# Fitting a two-helix minibinder to an azoreductase

The surface this binder covered was formed mainly by two helices of the FMN-dependent NADH-azoreductase from Ferrimonas, one near each end of the chain. It mixed hydrophobic side chains with several arginines.

Target sequence: MTNLLLLHSSAREQESQSRSLCRELVASLSQTQSITLTERDLAADPLPHFSGHTLEAFYGEQSSPEIDAADRLSNRLIDELKAADVVVIGAPVYNSALPSTLKSWLDHVMRPRRTFRYHDGGIQGMLSGKRAYLVLACGGSDTGGAELQLRGPLAQMGITDLTVIHANQLDTYLRQQALARIRTRLHSVA

Starting binder, 66 residues: MTQYERDVRELFARLERDVARILAKYKRAGSLEEAQRVMRELDRVLTRYEDEVVRIVAADRRRRAQ

Here is the predicted structure of the unmutated complex.
Amino acid sequence: MTNLLLLHSSAREQESQSRSLCRELVASLSQTQSITLTERDLAADPLPHFSGHTLEAFYGEQSSPEIDAADRLSNRLIDELKAADVVVIGAPVYNSALPSTLKSWLDHVMRPRRTFRYHDGGIQGMLSGKRAYLVLACGGSDTGGAELQLRGPLAQMGITDLTVIHANQLDTYLRQQALARIRTRLHSVA
Amino acid sequence: MTQYERDVRELFARLERDVARILAKYKRAGSLEEAQRVMRELDRVLTRYEDEVVRIVAADRRRRAQ
């Protein structure tokens, strides 16, 4: 049983390339393992911006209804991430970056003593054993900035197994996996 | 080229065409359920190719034993 967290961030609900390609990838993964799917649509149901209440919830000692709400939201998102064995992230590239809604998710889950910790002058990620997939939809040729904006934060939380699939390469990726399956069978019986 | 090498080359040529045809259907998937149906078709096709691999190897072993 594999727990999979799927994050959507495309501003388009219809005709979204990243949403469609994420569905393809999840369907492919479900053929090799039983999947329990959790979906979070960051565009249709956006998170509040990181705020002073969020900052106080993470780093301060004050309490108020607003700070408590920020704390509960962050903990809910972190619990979803911690429960996942696989994280699939669909992202169009907007303005050479990740969508603002996805950045907001990162802001709420990157939290000291919950997803990373300070030790000996550095940072240690607390989330291990997870695989991540980033499905990037870009109309241009340069997507390096958006990828780095995700890879860095994930690594800081301890998620270093990241496969980045550009939208125009998903079919190639899936084709290569299918061919490898048959090559593996050939070598096993030859 | 041996018969074995020809059989394997032909198998992978057919496999690539079949996989490309099936994956083209994802362009029109409007739901996870539709995408899952396409992937089940792909799995069935790949299973048939796995079985064919076994038959090709068995046939080659019989030829070499004669």

Every structure and outcome here is a model's prediction, unverified by experiment. A script made each mutant from the best design so far, called the template.

## Phe12→Gln + Ser31→Tyr + Met39→Asn

The binder's Phe12 lay against the target's Ile182 and Arg183, its loop residue Ser31 grazed Arg23, and its Met39 rested on Ala27, Ser28 and Gln31. With these mutations, the predicted complex weakened drastically. The model could not place the mutant reliably. Swapping hydrophobic side chains for amides may have cost essential packing, though the new tyrosine could also have contributed.

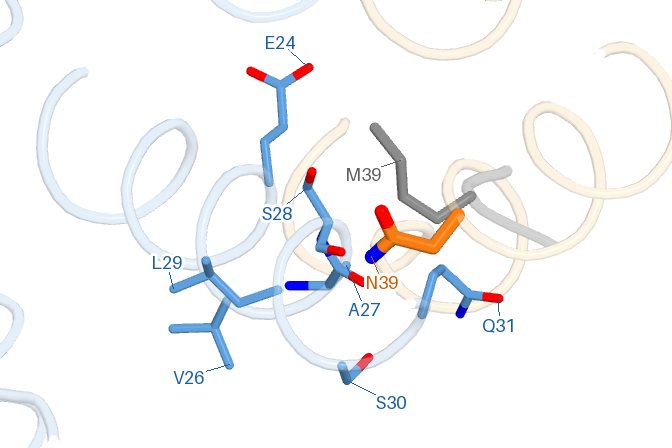
Met39→Asn, laid onto the template's pose near the target's Ala27, Ser28 and Gln31, with the old side chain gray, the new one orange and target residues blue. In every panel, a dashed line is a polar contact in that particular model; the text goes by what most predictions agree on, which may be fewer bonds.

## Met39→Gln + Thr47→Glu

On the binder's second helix, Met39 covered the target's Ala27, Ser28 and Gln31, while Thr47 hydrogen-bonded to Arg181. This mutant was predicted to bind about as well as the template, which was retained. Gln39 kept methionine's partners, and Glu47 only brushed the arginine, suggesting that the threonine's bond was dispensable.

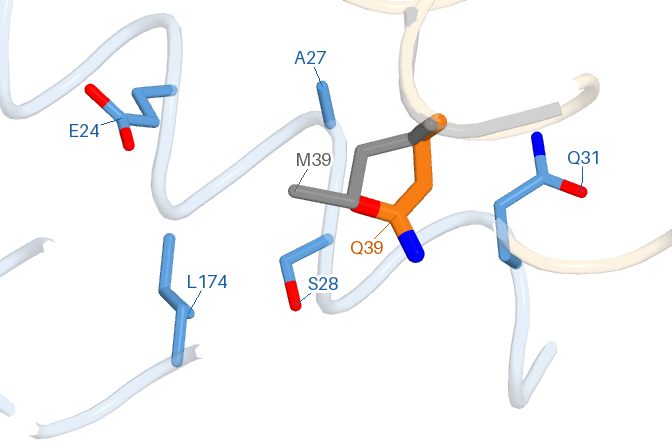
Met39→Gln beside the target's Ala27, Ser28 and Gln31.

## Arg40→Ser + Asp43→Asn

The binder's Arg40 leaned on the target's Gln31, and its Asp43 formed a salt bridge with Arg181. Modelled against the target, the mutant gained affinity and became the template.

Ser40 hardly reached Gln31, but Asn43 settled against it and hydrogen-bonded to Arg181. Farther away, the binder's Tyr26 and the backbone of its Arg28 gained hydrogen bonds to the target's Ser20. Trimming the arginine may have let the helices seat better.

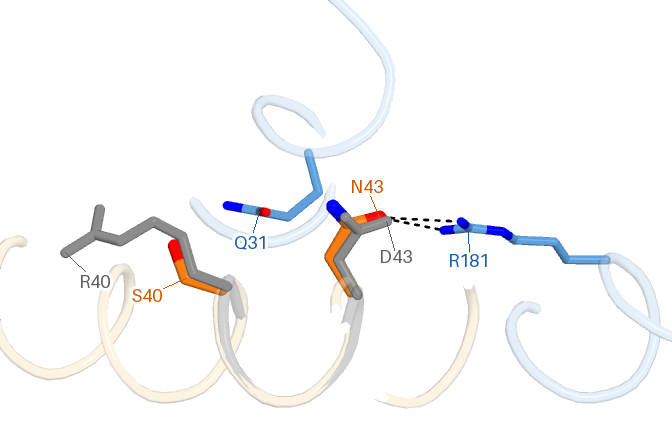
Arg40→Ser and Asp43→Asn with the target's Gln31 and Arg181.

## Phe12→Leu + Leu46→Ala

The binder's Phe12 and Leu46 met the target's Ile182 from separate helices, with Phe12 also touching Arg183 and Leu46 touching Ala178 and Arg181. The predicted outcome was a decline in binding. Leu12 held only Ile182, and Ala46 made just glancing contact. Both remained hydrophobic, so lost volume was the likely problem.

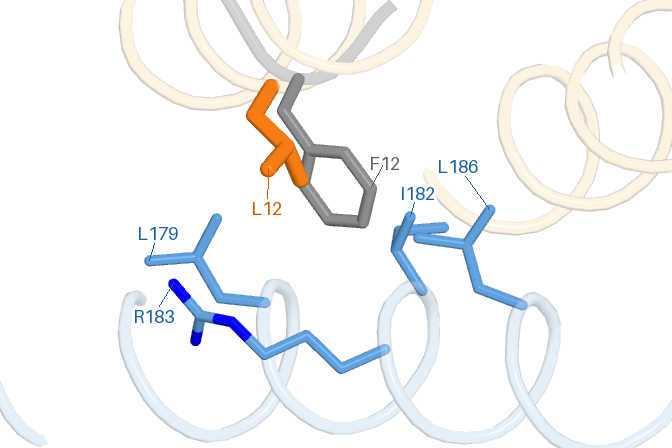
Phe12→Leu near the target's Leu179, Ile182, Arg183 and Leu186.

## Val8→Ile + Val19→Met + Asn43→Leu

The binder's Val8 touched the target's Leu186, its Val19 sat on Arg175 and Ala178, and its Asn43 linked Gln31 and Arg181. The mutations severely compromised predicted affinity.

Ile8 and Met19 kept the same partners, but Leu43 could not hydrogen-bond to Arg181. The binder shifted and lost its bonds to the target's Ser20. Crowding by methionine or the loss of a polar contact could explain the move.

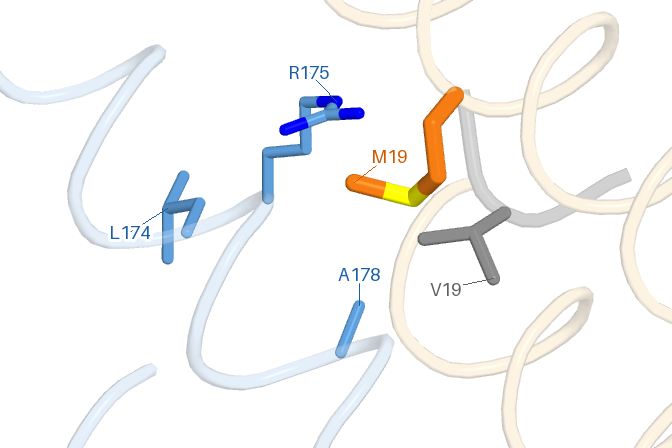
Val19→Met against the target's Leu174, Arg175 and Ala178.

## Ala35→Lys + Arg61→Lys

The binder's Ala35 skimmed the target's Arg23, Glu24 and Ala27, while its Arg61 hydrogen-bonded to the backbone of Val189. Owing to these mutations, the modelled complex weakened.

Lys61 kept that bond, and the binder's Lys35 and Lys27 formed salt bridges with the target's Glu24 and Asp171, respectively. However, the hydrogen bonds to the target's Ser20 disappeared. Exposed salt bridges often earn little, and these may not have repaid the disturbance.

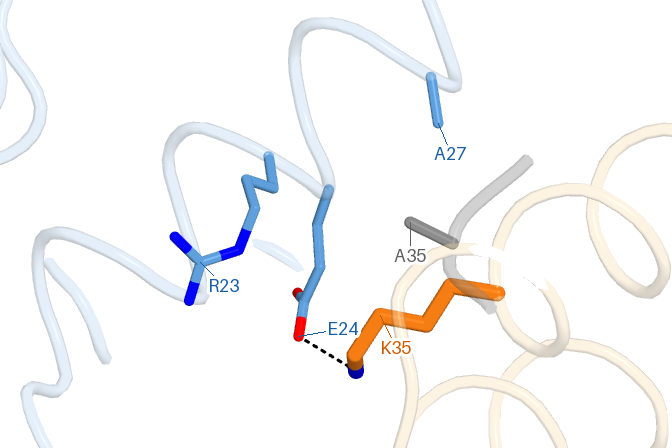
Ala35→Lys among the target's Arg23, Glu24 and Ala27.

## Glu16→Trp + Leu23→Lys

On the binder's first helix, Glu16 paired with the target's Arg175, and Leu23 nestled against Leu174 and Arg175. The mutant was expected to bind far less avidly than the template. No dependable pose emerged. Lysine put a positive charge beside a leucine and an arginine, a plausible mismatch, though the bulky tryptophan may have shared the blame.

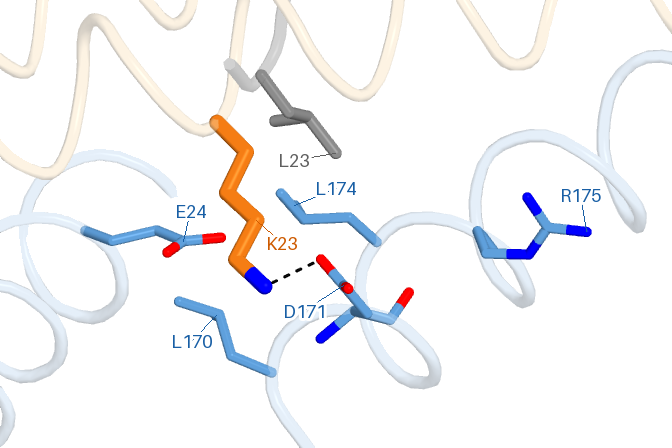
Leu23→Lys near the target's Asp171, Leu174 and Arg175.

## Tyr26→Leu + Met39→Ala

The binder's Tyr26 hydrogen-bonded to the target's Ser20 and lay on Glu24, while its Met39 spanned Glu24, Ala27, Ser28 and Gln31. This pair brought a gain in computed affinity and was carried forward.

Leu26 kept Glu24, and Ala39 kept Ala27 and Gln31. The bonds to Ser20 vanished, so they were evidently not essential. Instead, the target's Arg23 gained a hydrogen bond to the binder's Ala29 backbone and packed against its Ala35. Smaller side chains probably allowed a snugger fit here.

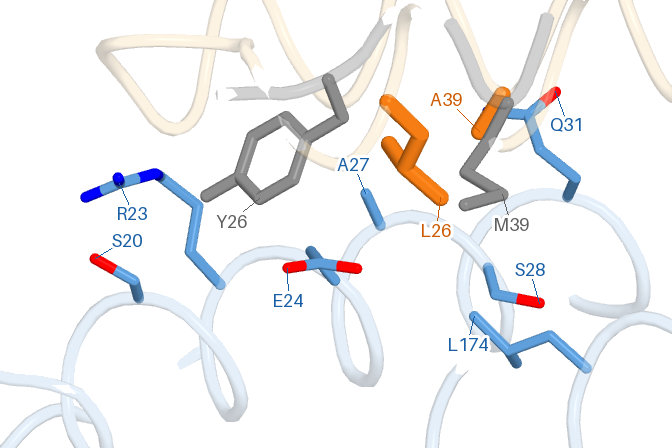
Tyr26→Leu and Met39→Ala along the target's Ser20, Glu24, Ala27 and Gln31.

## Glu16→Gln + Ala35→Val

The binder's Glu16 formed a salt bridge with the target's Arg175 and touched Leu179, and its Ala35 sat against Arg23. Changing both led to a steep decline in predicted binding.

Gln16 kept only Leu179. Val35 reached the target's Arg23 and Ala27, but the binder's Ala29, Leu32 and Gln36 each lost contact with one of them. The branched valine may have wedged the surfaces apart, although its effect could not be separated from the lost charge.

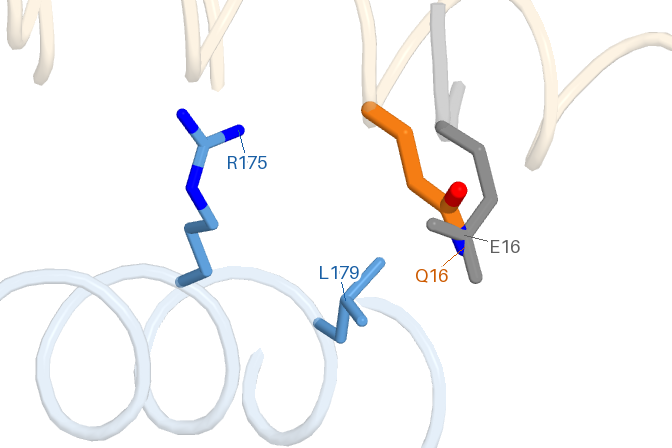
Glu16→Gln beside the target's Arg175 and Leu179.

## Lys27→Asn + Gln36→Ser

The binder's Lys27 grazed the target's Glu24, and its Gln36 rested on the target's Ala27. These mutations spared predicted affinity, and the template stayed. Asn27 hydrogen-bonded to Glu24 and the binder's Asn43 gained bonds to the target's Gln31, while Ser36 nearly lost contact. Small gains and losses may have cancelled.

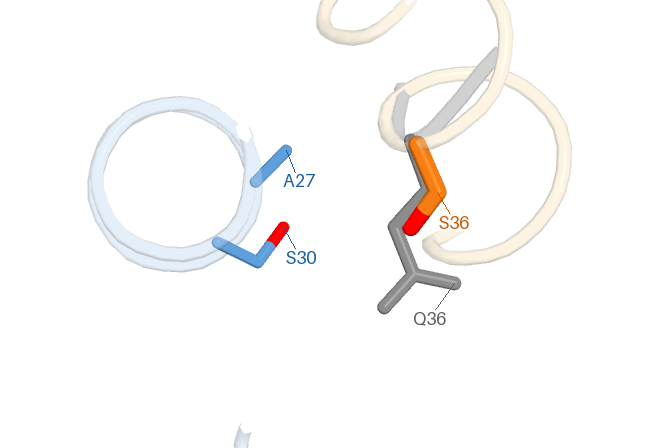
Gln36→Ser near the target's Ala27 and Ser30.

## Leu26→Asn + Asn43→Gln

The binder's Leu26 lay on the target's Glu24, and its Asn43 hydrogen-bonded to Arg181. After both mutations, the modelled complex held about as well as before, leaving the template in place. Asn26 added a hydrogen bond to Glu24 and Gln43 kept the one to Arg181, while the binder's Ala29 and Thr47 lost theirs. Both mutated sites seemed comfortable with an amide.

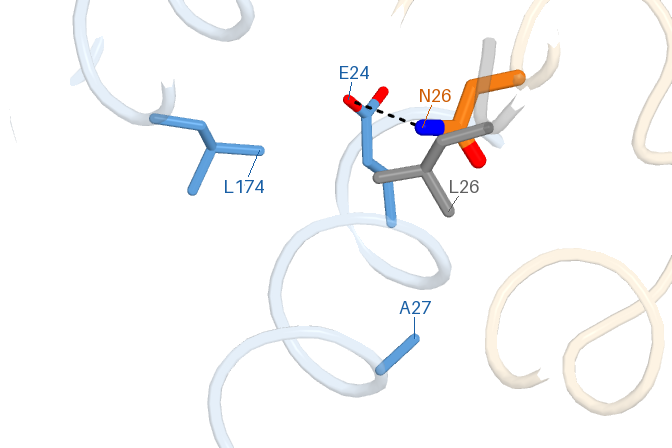
Leu26→Asn near the target's Glu24, Ala27 and Leu174.

## Phe12→His + Leu15→Asp + Thr47→Asp

The binder's Phe12 and Leu15 together covered the target's Leu179, Ile182 and Arg183, while its Thr47 bonded to Arg181. This mutant was predicted to bind much less avidly than the template.

His12 scarcely met Ile182, and Asp15 touched it but lost Leu179. Asp47 gained a salt bridge to Arg181, which probably could not offset pressing a carboxylate against a hydrophobic patch.

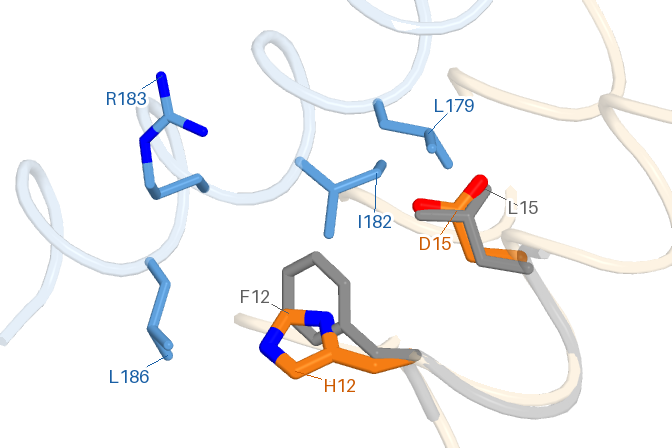
Phe12→His and Leu15→Asp facing the target's Leu179, Ile182 and Arg183.

## Lys27→Ala + Asn43→Asp

The binder's Lys27 brushed the target's Glu24, and its Asn43 bonded to Arg181. The mutant showed essentially no change in computed affinity and was set aside.

The new alanine still grazed Glu24. Asp43 restored the salt bridge to Arg181, while the binder's Glu16 lost its bridge to the target's Arg175. The tie hinted that removing Asp43's charge had not, by itself, driven the earlier gain.

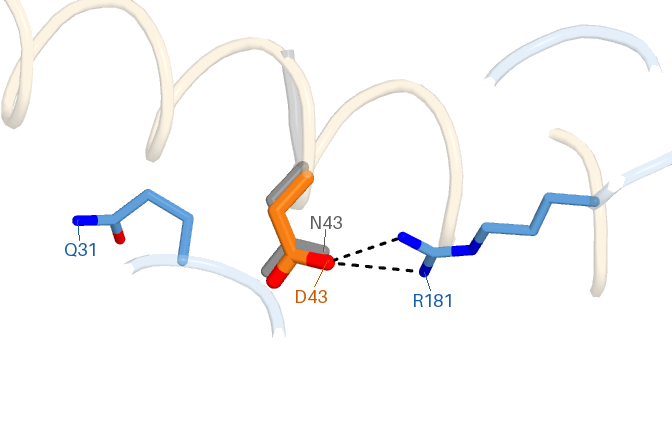
Asn43→Asp with the target's Gln31 and Arg181.

## Gly30→Ser + Val53→Ile + Val54→Met

The binder's loop residue Gly30 skimmed the target's Arg23. On the binder's second helix, Val53 lay on the target's Arg185 and Leu186, and Val54 just reached Arg185 and Val189. The predicted outcome was an improvement, giving a new template.

Ser30 stayed peripheral, but Ile53 extended to Ile182 and Met54 packed against Val189. Fuller hydrophobic coverage was the likely benefit. The binder's Asn43 also gained a bond to the target's Gln31 backbone. Its Glu16 lost the salt bridge to Arg175, again suggesting that this pair was optional.

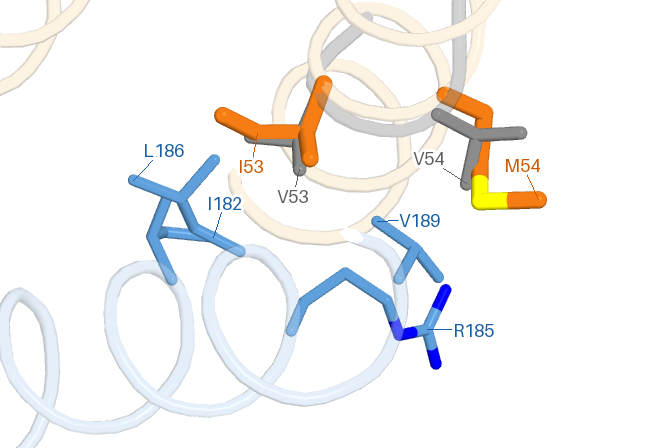
Val53→Ile and Val54→Met against the target's Ile182, Arg185, Leu186 and Val189.

## Ala39→Met + Ile53→Val + Arg61→Lys

The binder's Ala39 touched the target's Ala27, its Ile53 covered Ile182, Arg185 and Leu186, and its Arg61 bonded to the Val189 backbone. The mutations compromised predicted affinity.

Met39 regained Ser28 and Gln31, but the binder's Asn43 lost its hold on Gln31. Val53 no longer reached Ile182, and Lys61 lost the backbone bond. Any of these losses could have contributed.

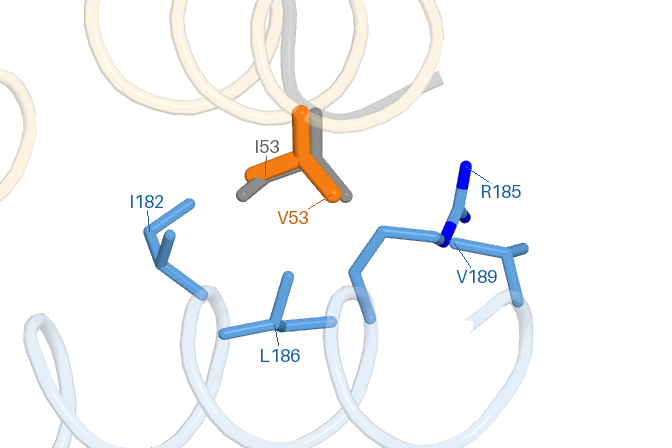
Ile53→Val near the target's Ile182, Arg185, Leu186 and Val189.

## The resulting design

The best design carried Tyr26→Leu + Gly30→Ser + Met39→Ala + Arg40→Ser + Asp43→Asn + Val53→Ile + Val54→Met. It had a confidently modelled interface and was predicted to bind far better than the starting binder.

Final sequence: MTQYERDVRELFARLERDVARILAKLKRASSLEEAQRVASELNRVLTRYEDEIMRIVAADRRRRAQ

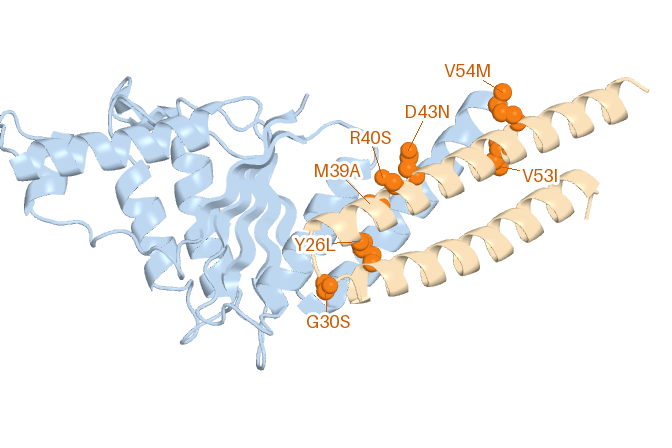
The final complex, with the target pale blue, the binder pale orange and side chains that differ from the start as orange spheres.

## What this target wants

Because mutations always came in groups, preferences at single positions remain inferences. The predictions favored substantial hydrophobic side chains over the target's helix from Leu174 to Val189: the binder's Phe12, Leu15, Leu23, Leu46, Ile53 and Met54, with a compact Val19. Mutants that shrank this core or made it polar fared worse.

At the target's Arg181, the predictions favored a polar partner at binder position 43, where asparagine, glutamine and aspartate all served. The binder's Glu50 kept its salt bridge there in the final design, though it was never varied. Arg61 looked worth retaining for its bond to the target's Val189 backbone.

Against the target's Arg23 to Gln31 stretch, the predictions favored small residues at binder positions 35, 39 and 40, and accepted leucine or asparagine at 26. They argued against adding bulk at 35, putting charges on the hydrophobic patch, or trading close packing for extra salt bridges.